# Designing a minibinder against a bacterial DUF5655 protein

A methionine sits in a loop of our target, a bacterial DUF5655 domain-containing protein, offering a greasy side chain in a site otherwise rich in lysine and arginine. We approach it with a helical minibinder of 81 residues. All structures and binding outcomes here are computed predictions, not measurements.

Target sequence: MDVDKALATQLANIEKRTGKTLAELQAIVQASGLTKHGECVNMLKTSLGMGHGDANTVVHTVKQLAVAGTASSARAPSTDRAESVPSDVLDALYSGAKTALRPIHDALLVRMHTLGAFESSPKKSYVSYRRSKQFCMIGPATNSRVEVGLNVRGLQAQDRLEELPAGQMCQYKVRVTDVSQVDDELIAWIALAYEGA

Starting binder: QNRLSRRVRRLLRRLLRRIRGRSQRRIRRLLRRYRRKLRRDPEFRGYSRREGRRYIDQLEEFVDMGVDEDDLRDYLENLLR

Co-folded model of the target and the binder:
């Protein structure tokens, strides 16, 4: 079965049925200001009379095009976070004595973008990372340490993976003092939190 | 399991609805109103008053740390699940 041929056929039929090109559909989704997959799907269904399968395919396809375009215009790796978290937000968060910690947060974002789509929501002292709900929070806890809070259950606490008391915002945290600690183990824990959100 | 007392659960559900669309300043004000309610309302006595105060204290601490509506909503929804 040629999945690419089936997709191309479906997209052609969508364009025929709606009278809009894929680029026009992408512009409509972008202009809506909606970021959640289900909201975009519902908007296309109500605005253009699309069937659910067609709307789902359009939202997936235009989000894939947006990701591909971002990768094609790659910059220095440590600064590729500008499109998902504004640089001035991170500049403010990692200022003064905390400036040296910025590369840790940048490295986390590079790895996190490989997990799939998510929303970045900057706060006063951290950035909240969300799908339907928060899956992690990242910020400078001290002048020498970034902390990654994880919303996930059922993990076994370890030296690096501290279980937090009940009533805290997250169930676990990981302390990160150097970019080398942004490793496969840490990303695996973030991925588990991501999959539950 | 959710072991919140029935009265505190109801109070937190109302709080969850009322933080909708509010700034941190308004949420902080709302939390102060609920602290007064816990202190004065005879419905809250003993354990339920202490339990309710602990959660209000925690929520105020979150707001002081810069947590706003979306993360507070997630926290409350998880707690009330």
């Amino acid at each position: 079965m040629d999945v690419d041929k089936a997709l191309a056929t479906q997209l052609a039929n969508i364009e025929k049925r709606t009278g809009k090109t894929l680029a026009e559909l992408q512009a409509i989704v972008q202009a809506s200001g909606l970021t959640k997959h289900g909201e975009c799907v519902n908007m296309l269904k109500t605005s253009l009379g699309m069937g659910h399968g067609d709307a789902n395919t359009v939202v997936h396809t235009v989000k894939q095009l947006a990701v591909a375009g971002t990768a094609s215009s790659a910059r220095a790796p440590s600064t590729d976070r500008a499109e998902s978290v504004p640089s001035d937000v991170l500049d403010a968060l990692y200022s003064g004595a905390k400036t040296a910690l910025r590369p840790i947060h940048d490295a986390l974002l590079v790895r996190m973008h490989t997990l799939g789509a998510f929303e970045s929501s900057p706060k006063k002292s951290y950035v909240s990372y969300r799908r339907s709900k928060q899956f992690c929070m990242i910020g400078p806890a001290t002048n020498s340490r970034v902390e990654v809070g994880l919303n996930v259950r059922g993990l076994q606490a370890q030296d690096r993976l501290e279980e937090l008391p009940a009533g805290q915002m997250c169930q676990y945290k990981v302390r990160v003092t150097d970019v080398s600690q942004v490793d496969d183990e840490l990303i695996a824990w973030i991925a588990l939190a991501y999959e539950g959100a | 399991q959710n072991r919140l007392s029935r009265r505190v659960r109801r109070l937190l559900r109302r709080l969850l609805r009322r933080i909708r669309g509010r700034s941190q300043r308004r949420i902080r004000r709302l939390l102060r109103r609920y602290r007064r309610k816990l202190r004065r309302d005879p419905e809250f006595r003993g354990y339920s008053r202490r339990e309710g105060r602990r959660y209000i204290d925690q929520l105020e601490e979150f707001v002081d740390m810069g947590v706003d509506e979306d993360d507070l909503r997630d926290y409350l929804e998880n707690l009330l699940r």

The methionine is target M169, and binder F62, V67 and Y75 initially rest against it. Binder D68, D70, D71 and D74 form salt bridges with the patch made by target K123 and R130. Each variant is built from, and compared with, the best design so far, called the parent sequence. Mutations always refer to the binder.

## 1. D70R, Y75W and L79V

Binder D70 bonds to target S121, K123 and R130, Y75 lies along target G167 to M169, and L79 has no stable contact. Here the mutations keep predicted binding steady, so the parent sequence stays. R70 pairs with target E119 but sits near positive R130, W75 holds the methionine loop, and binder M65 and D71 lose hydrogen bonds. Gains and losses may cancel.

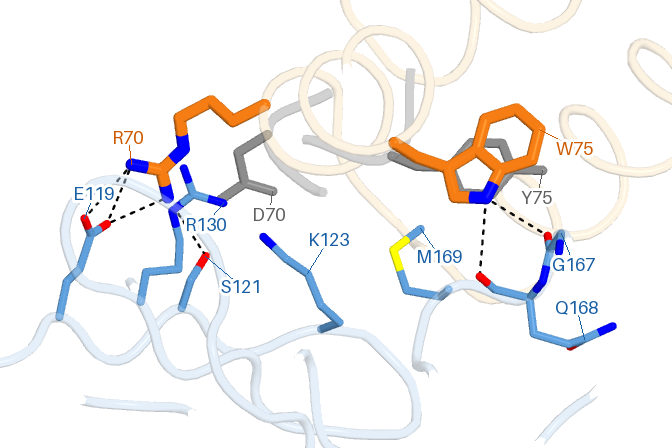
Y75W and D70R, with old side chains gray, new ones orange, and target E119, S121, K123, R130 and G167 to M169 blue. These views use one predicted model apiece and draw its polar contacts as dashes; the text follows the consensus of the predictions, so the two can differ.

## 2. E60D and M65Q

In binder helix 4, E60 has no lasting contact, while M65 bonds through its backbone to target S125. The predicted interaction benefits, and this variant becomes the parent sequence. Q65 hydrogen-bonds to target S125 and the backbone of K124 and S125, and rests on Y126. Binder R54 and Y55 gain contacts along target P165 to G167, while F62 and V67 lose some packing. An amide probably suits this polar loop, though neither mutation is tested alone.

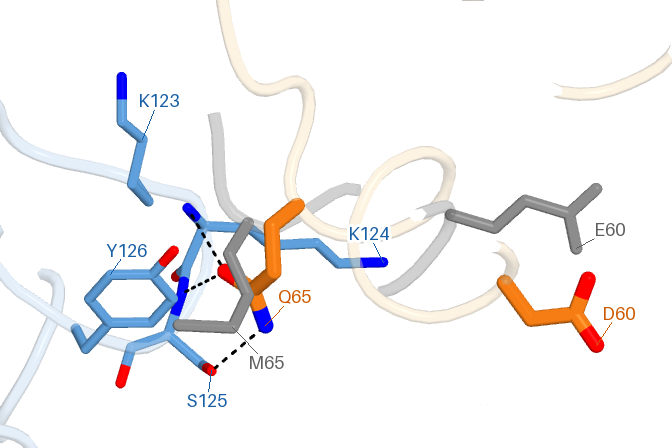
M65Q and E60D with target K123 to Y126, the old binder laid onto the new pose.

## 3. Y75W

Y75, in binder helix 5, bonds to the backbone of target G167 and packs along G167 to M169. This variant is predicted to bind more avidly than the parent sequence, and is carried forward. W75 keeps the backbone bond and the M169 packing. Its larger ring may cover methionine better, an advantage perhaps masked by the different surroundings in variant 1.

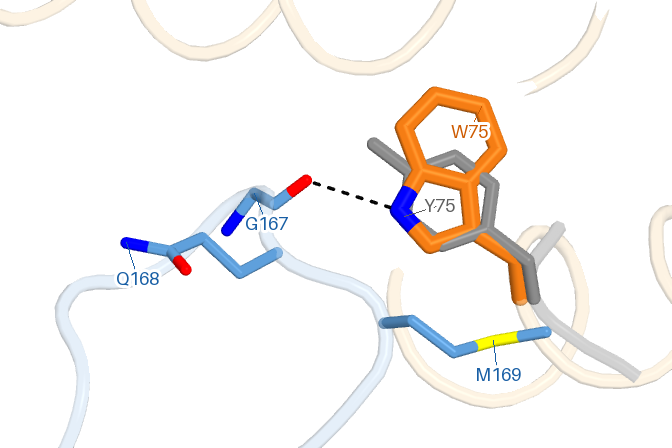
Y75W beside target G167, Q168 and M169.

## 4. Q1M and Y55W

Binder Q1 has no regular partner, and Y55 in helix 4 lies against target G167. Here the pair sharply lowers predicted binding and is dropped. Neither new residue holds the target, and binder R54 and Q58 lose backbone bonds to target A166 and M169. Tryptophan's bulk may unsettle helix 4 on this loop, although Q1M could contribute.

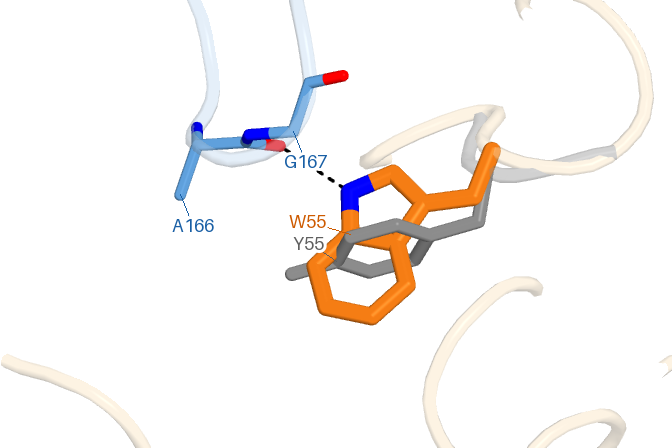
Y55W with target A166 and G167.

## 5. D64K, V67A and N78H

Binder D64 grazes target K124, V67 brushes target K123 and Y126, and N78 hydrogen-bonds to target R153. The modelled interaction suffers greatly, and the parent sequence stands. H78 adds contacts with target R153 and Q171, but A67 loses touch and K64 brings positive charge near target K124. Repulsion or lost packing may be responsible. Extra contacts at one position do not guarantee a better design.

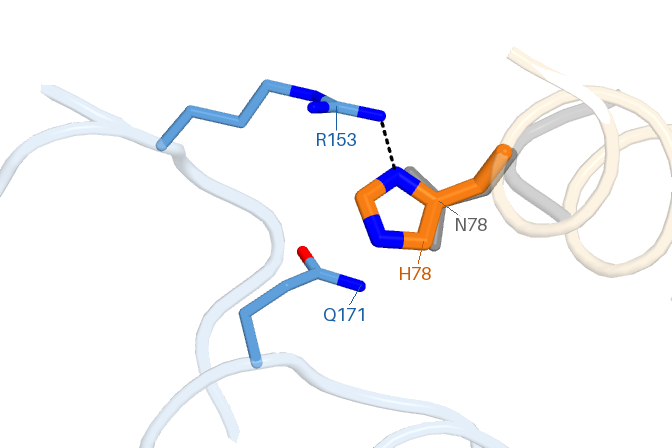
N78H with target R153 and Q171.

## 6. R54L and D71L

Binder R54 rests on target P165 and bonds to the A166 backbone, while D71 forms a salt bridge with target K123. This variant is expected to bind far less avidly than the parent sequence and is discarded. No reliable bound arrangement emerges. Leucine can make neither polar interaction, which plausibly explains the loss without showing which matters more.

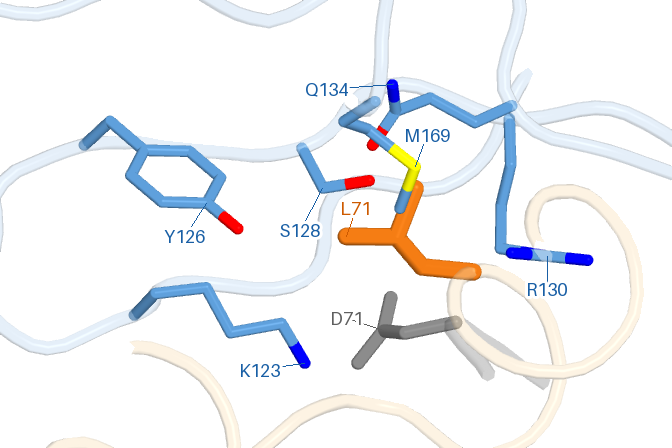
D71L laid onto the earlier design's pose, with target residues including K123, Y126 and R130.

## 7. D64A

D64, in binder helix 4, only skims target K124. Here the mutation keeps predicted binding steady and is not retained. Alanine makes the same marginal contact, suggesting that the acid contributes little.

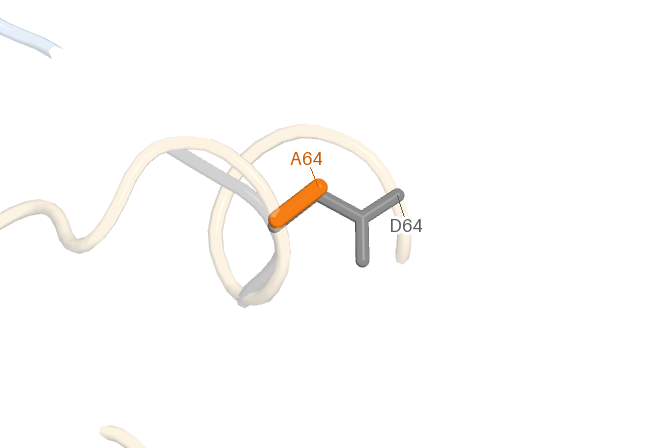
D64A, with no target residue close enough to draw.

## 8. R54N

Binder R54 reaches from helix 4 to target P165 and the A166 backbone. The predicted interaction suffers, so arginine stays. N54 still touches P165 but loses the hydrogen bond, probably because it is too short. That loss seems to matter in this parent sequence.

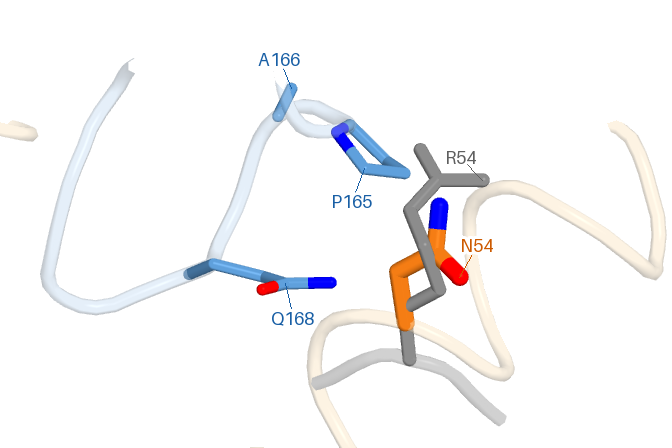
R54N with target P165, A166 and Q168.

## 9. D64A, G66E and D70R

Binder D64 grazes target K124, loop residue G66 has no stable contact, and D70 now simply packs against target R130. This variant is predicted to bind more avidly than the parent sequence, and replaces it. E66 forms a salt bridge with target K124, R70 forms another with target E119, and binder R73 gains a bond to the target S132 backbone. Since D64A alone was neutral, the new charge pairs are the likelier cause, but their shares are unknown.

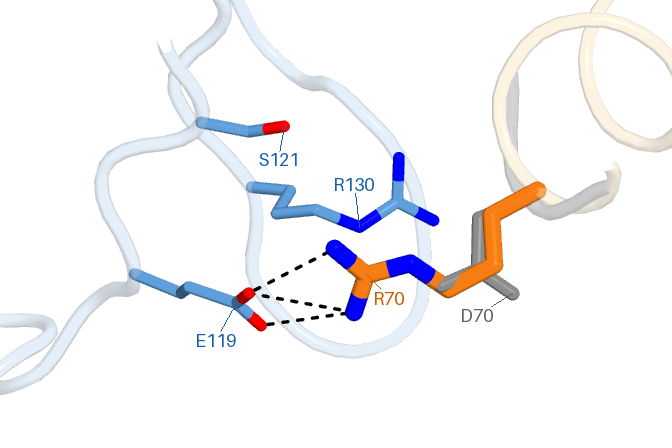
D70R with target E119, S121 and R130.

## 10. N2P and R73E

Binder N2 touches target A166, while R73 in helix 5 bonds to the target S132 backbone near R130. Here the mutations greatly lower predicted binding and are rejected. Neither new residue keeps a lasting contact, although binder D71 gains a salt bridge with target R130. An acid near R130 looks attractive on paper, yet E73 does not pair with it.

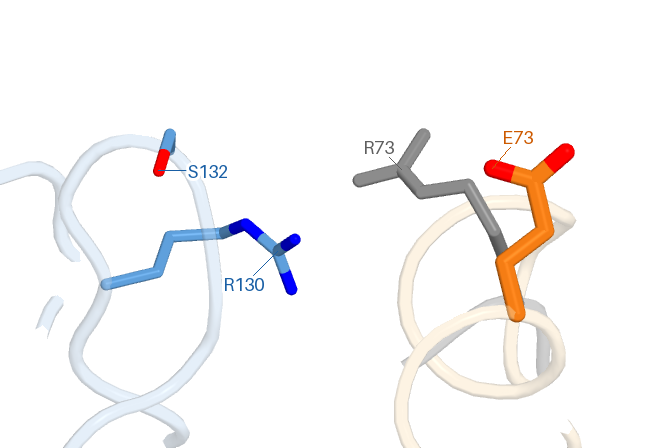
R73E with target R130 and S132.

## 11. I27V

I27, in binder helix 2, makes no sustained contact with the target. The computed interaction suffers, and isoleucine is kept. Valine makes none either, so the contacts do not explain the result. Altered packing within the binder is one possibility.

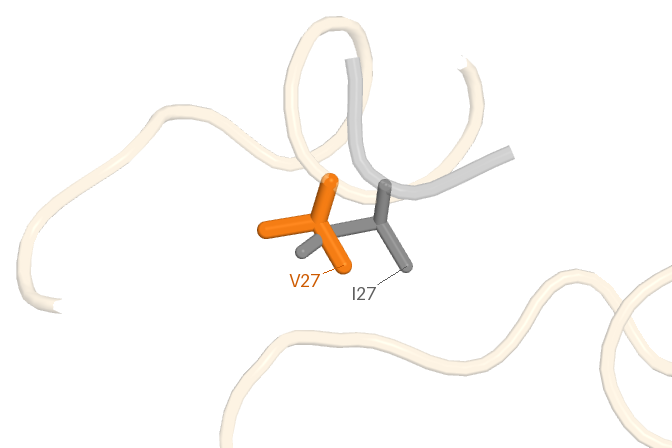
I27V, with no target residue near enough to show.

## 12. N2P

N2, in the binder's opening loop, leans on target A166. This variant is expected to bind about as well as the parent sequence, which stays. Proline only brushes A166, and binder R73 loses its bond to target S132. This points to R73E as the main liability in variant 10, probably for reasons beyond that hydrogen bond.

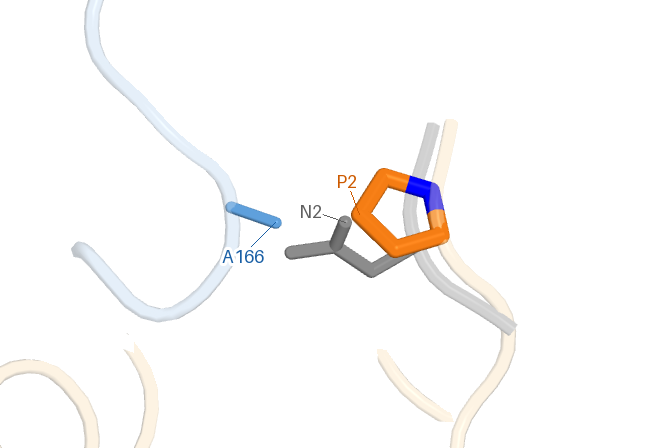
N2P beside target A166.

## 13. Q65M, E66Q and L79F

Binder Q65 engages target K123 to Y126, E66 pairs with target K124, and L79 grazes target G167. Here the mutations lower predicted binding severely and are not kept. The binder can no longer be placed with confidence. Losing the amide and the neighboring charge may release this target loop, though the bulkier F79 could also interfere.

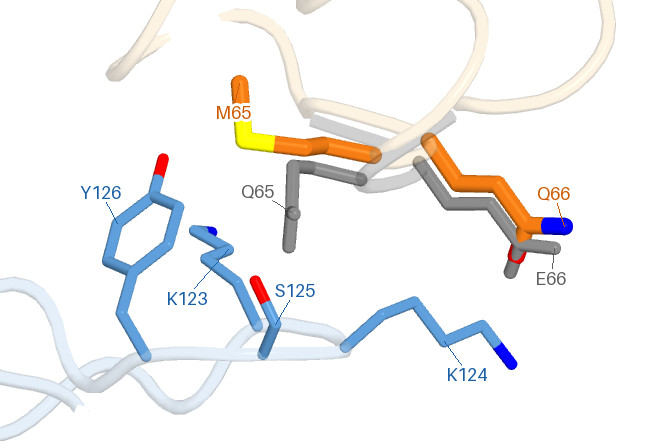
Q65M and E66Q laid onto the earlier design's pose, with target K123 to Y126.

## 14. R22K, R54N and L72V

Binder R22 and L72 lack stable target contacts, while R54 holds target P165 and A166. The predicted interaction is essentially unaffected, and the parent sequence remains. N54 again loses the A166 bond, but the backbone of binder N78 gains one to target R153. That gain, or the charge pairs acquired since variant 8, may cushion the loss.

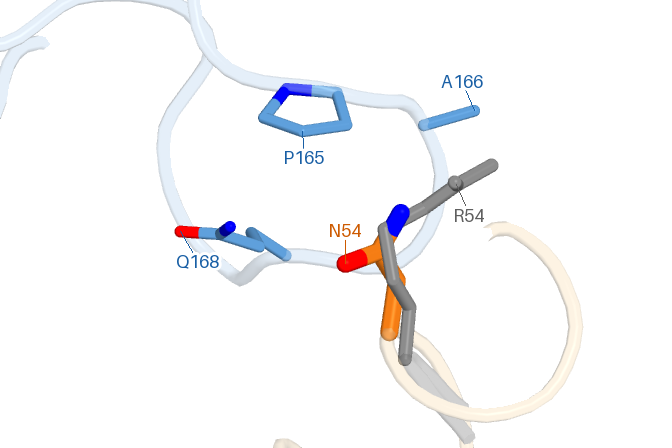
R54N with target P165, A166 and Q168.

## 15. R81I

The binder's terminal R81 lies against target R153 despite their like charges. This variant is predicted to bind about as well as the parent sequence and is not adopted. Isoleucine keeps the packing, and binder N78 adds a backbone bond to R153. The repulsion apparently costs little at this chain end.

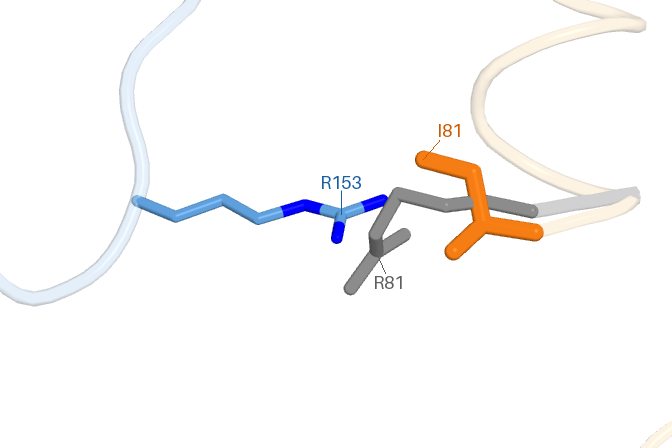
R81I beside target R153.

## 16. R39L

R39, in binder helix 2, has no regular target partner. Here the mutation keeps modelled binding steady, leaving the parent sequence unchanged. Leucine finds no partner either, consistent with a tolerant position outside the interface.

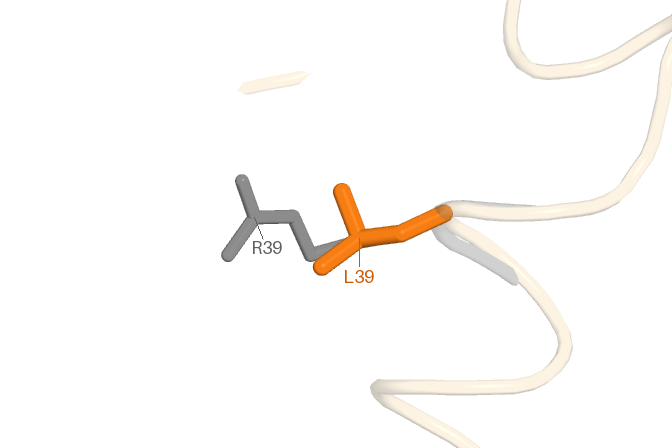
R39L, with no target residue within drawing range.

## 17. Q65M, R70L and L79F

Binder Q65 bonds to target K124 and S125, R70 pairs with target E119, and L79 skims target G167. The predicted interaction suffers heavily, and the variant is set aside. No dependable pose is found. Q65M and L79F are shared with variant 13, so suspicion falls on them, but they are never separated, and R70L also removes a charge.

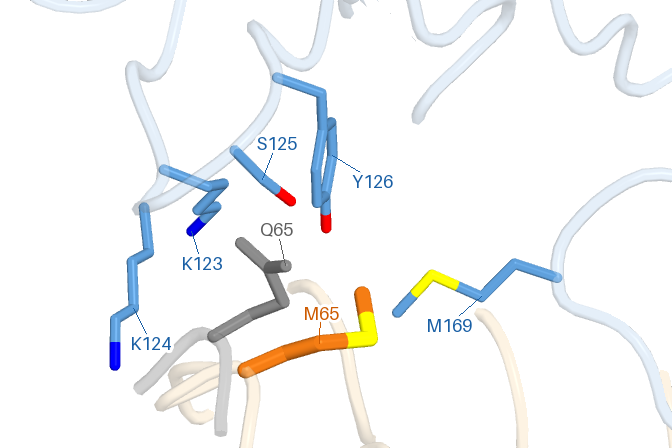
Q65M with target K123 to Y126 and M169.

## What this target wants from a binder

The best design is variant 9, which carries E60D, D64A, M65Q, G66E, D70R and Y75W. It is predicted to bind far better than the start, with a confidently modelled interface.

Final binder: QNRLSRRVRRLLRRLLRRIRGRSQRRIRRLLRRYRRKLRRDPEFRGYSRREGRRYIDQLDEFVAQEVDERDLRDWLENLLR

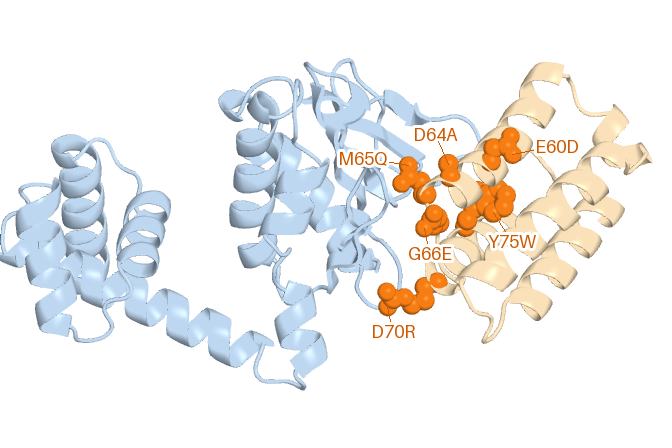
The final complex, with the target pale blue, the binder pale orange and side chains that differ from the start as orange spheres.

The predictions favor an interface carried by binder helices 4 and 5 and the loop between them. Against target P165 to M169, they favor aromatic packing from binder Y55, F62 and W75, with long polar side chains at 54 and 58 reaching the target backbone. Tryptophan at 75 is the only gain shown by a single mutation.

Elsewhere they favor matched polar chemistry: an amide at binder 65 for target K124 and S125, and acids at binder 66, 68, 71 and 74 for target K123, K124 and R130. Arginine at binder 70 can reach target E119, and binder N78 bonds to target R153.

The predictions argue against shortening binder I27 and, depending on context, R54. With less certainty, because these mutations came in groups, they also disfavor tryptophan at 55, lysine at 64, methionine at 65, alanine at 67, leucine at 71, glutamate at 73 and phenylalanine at 79.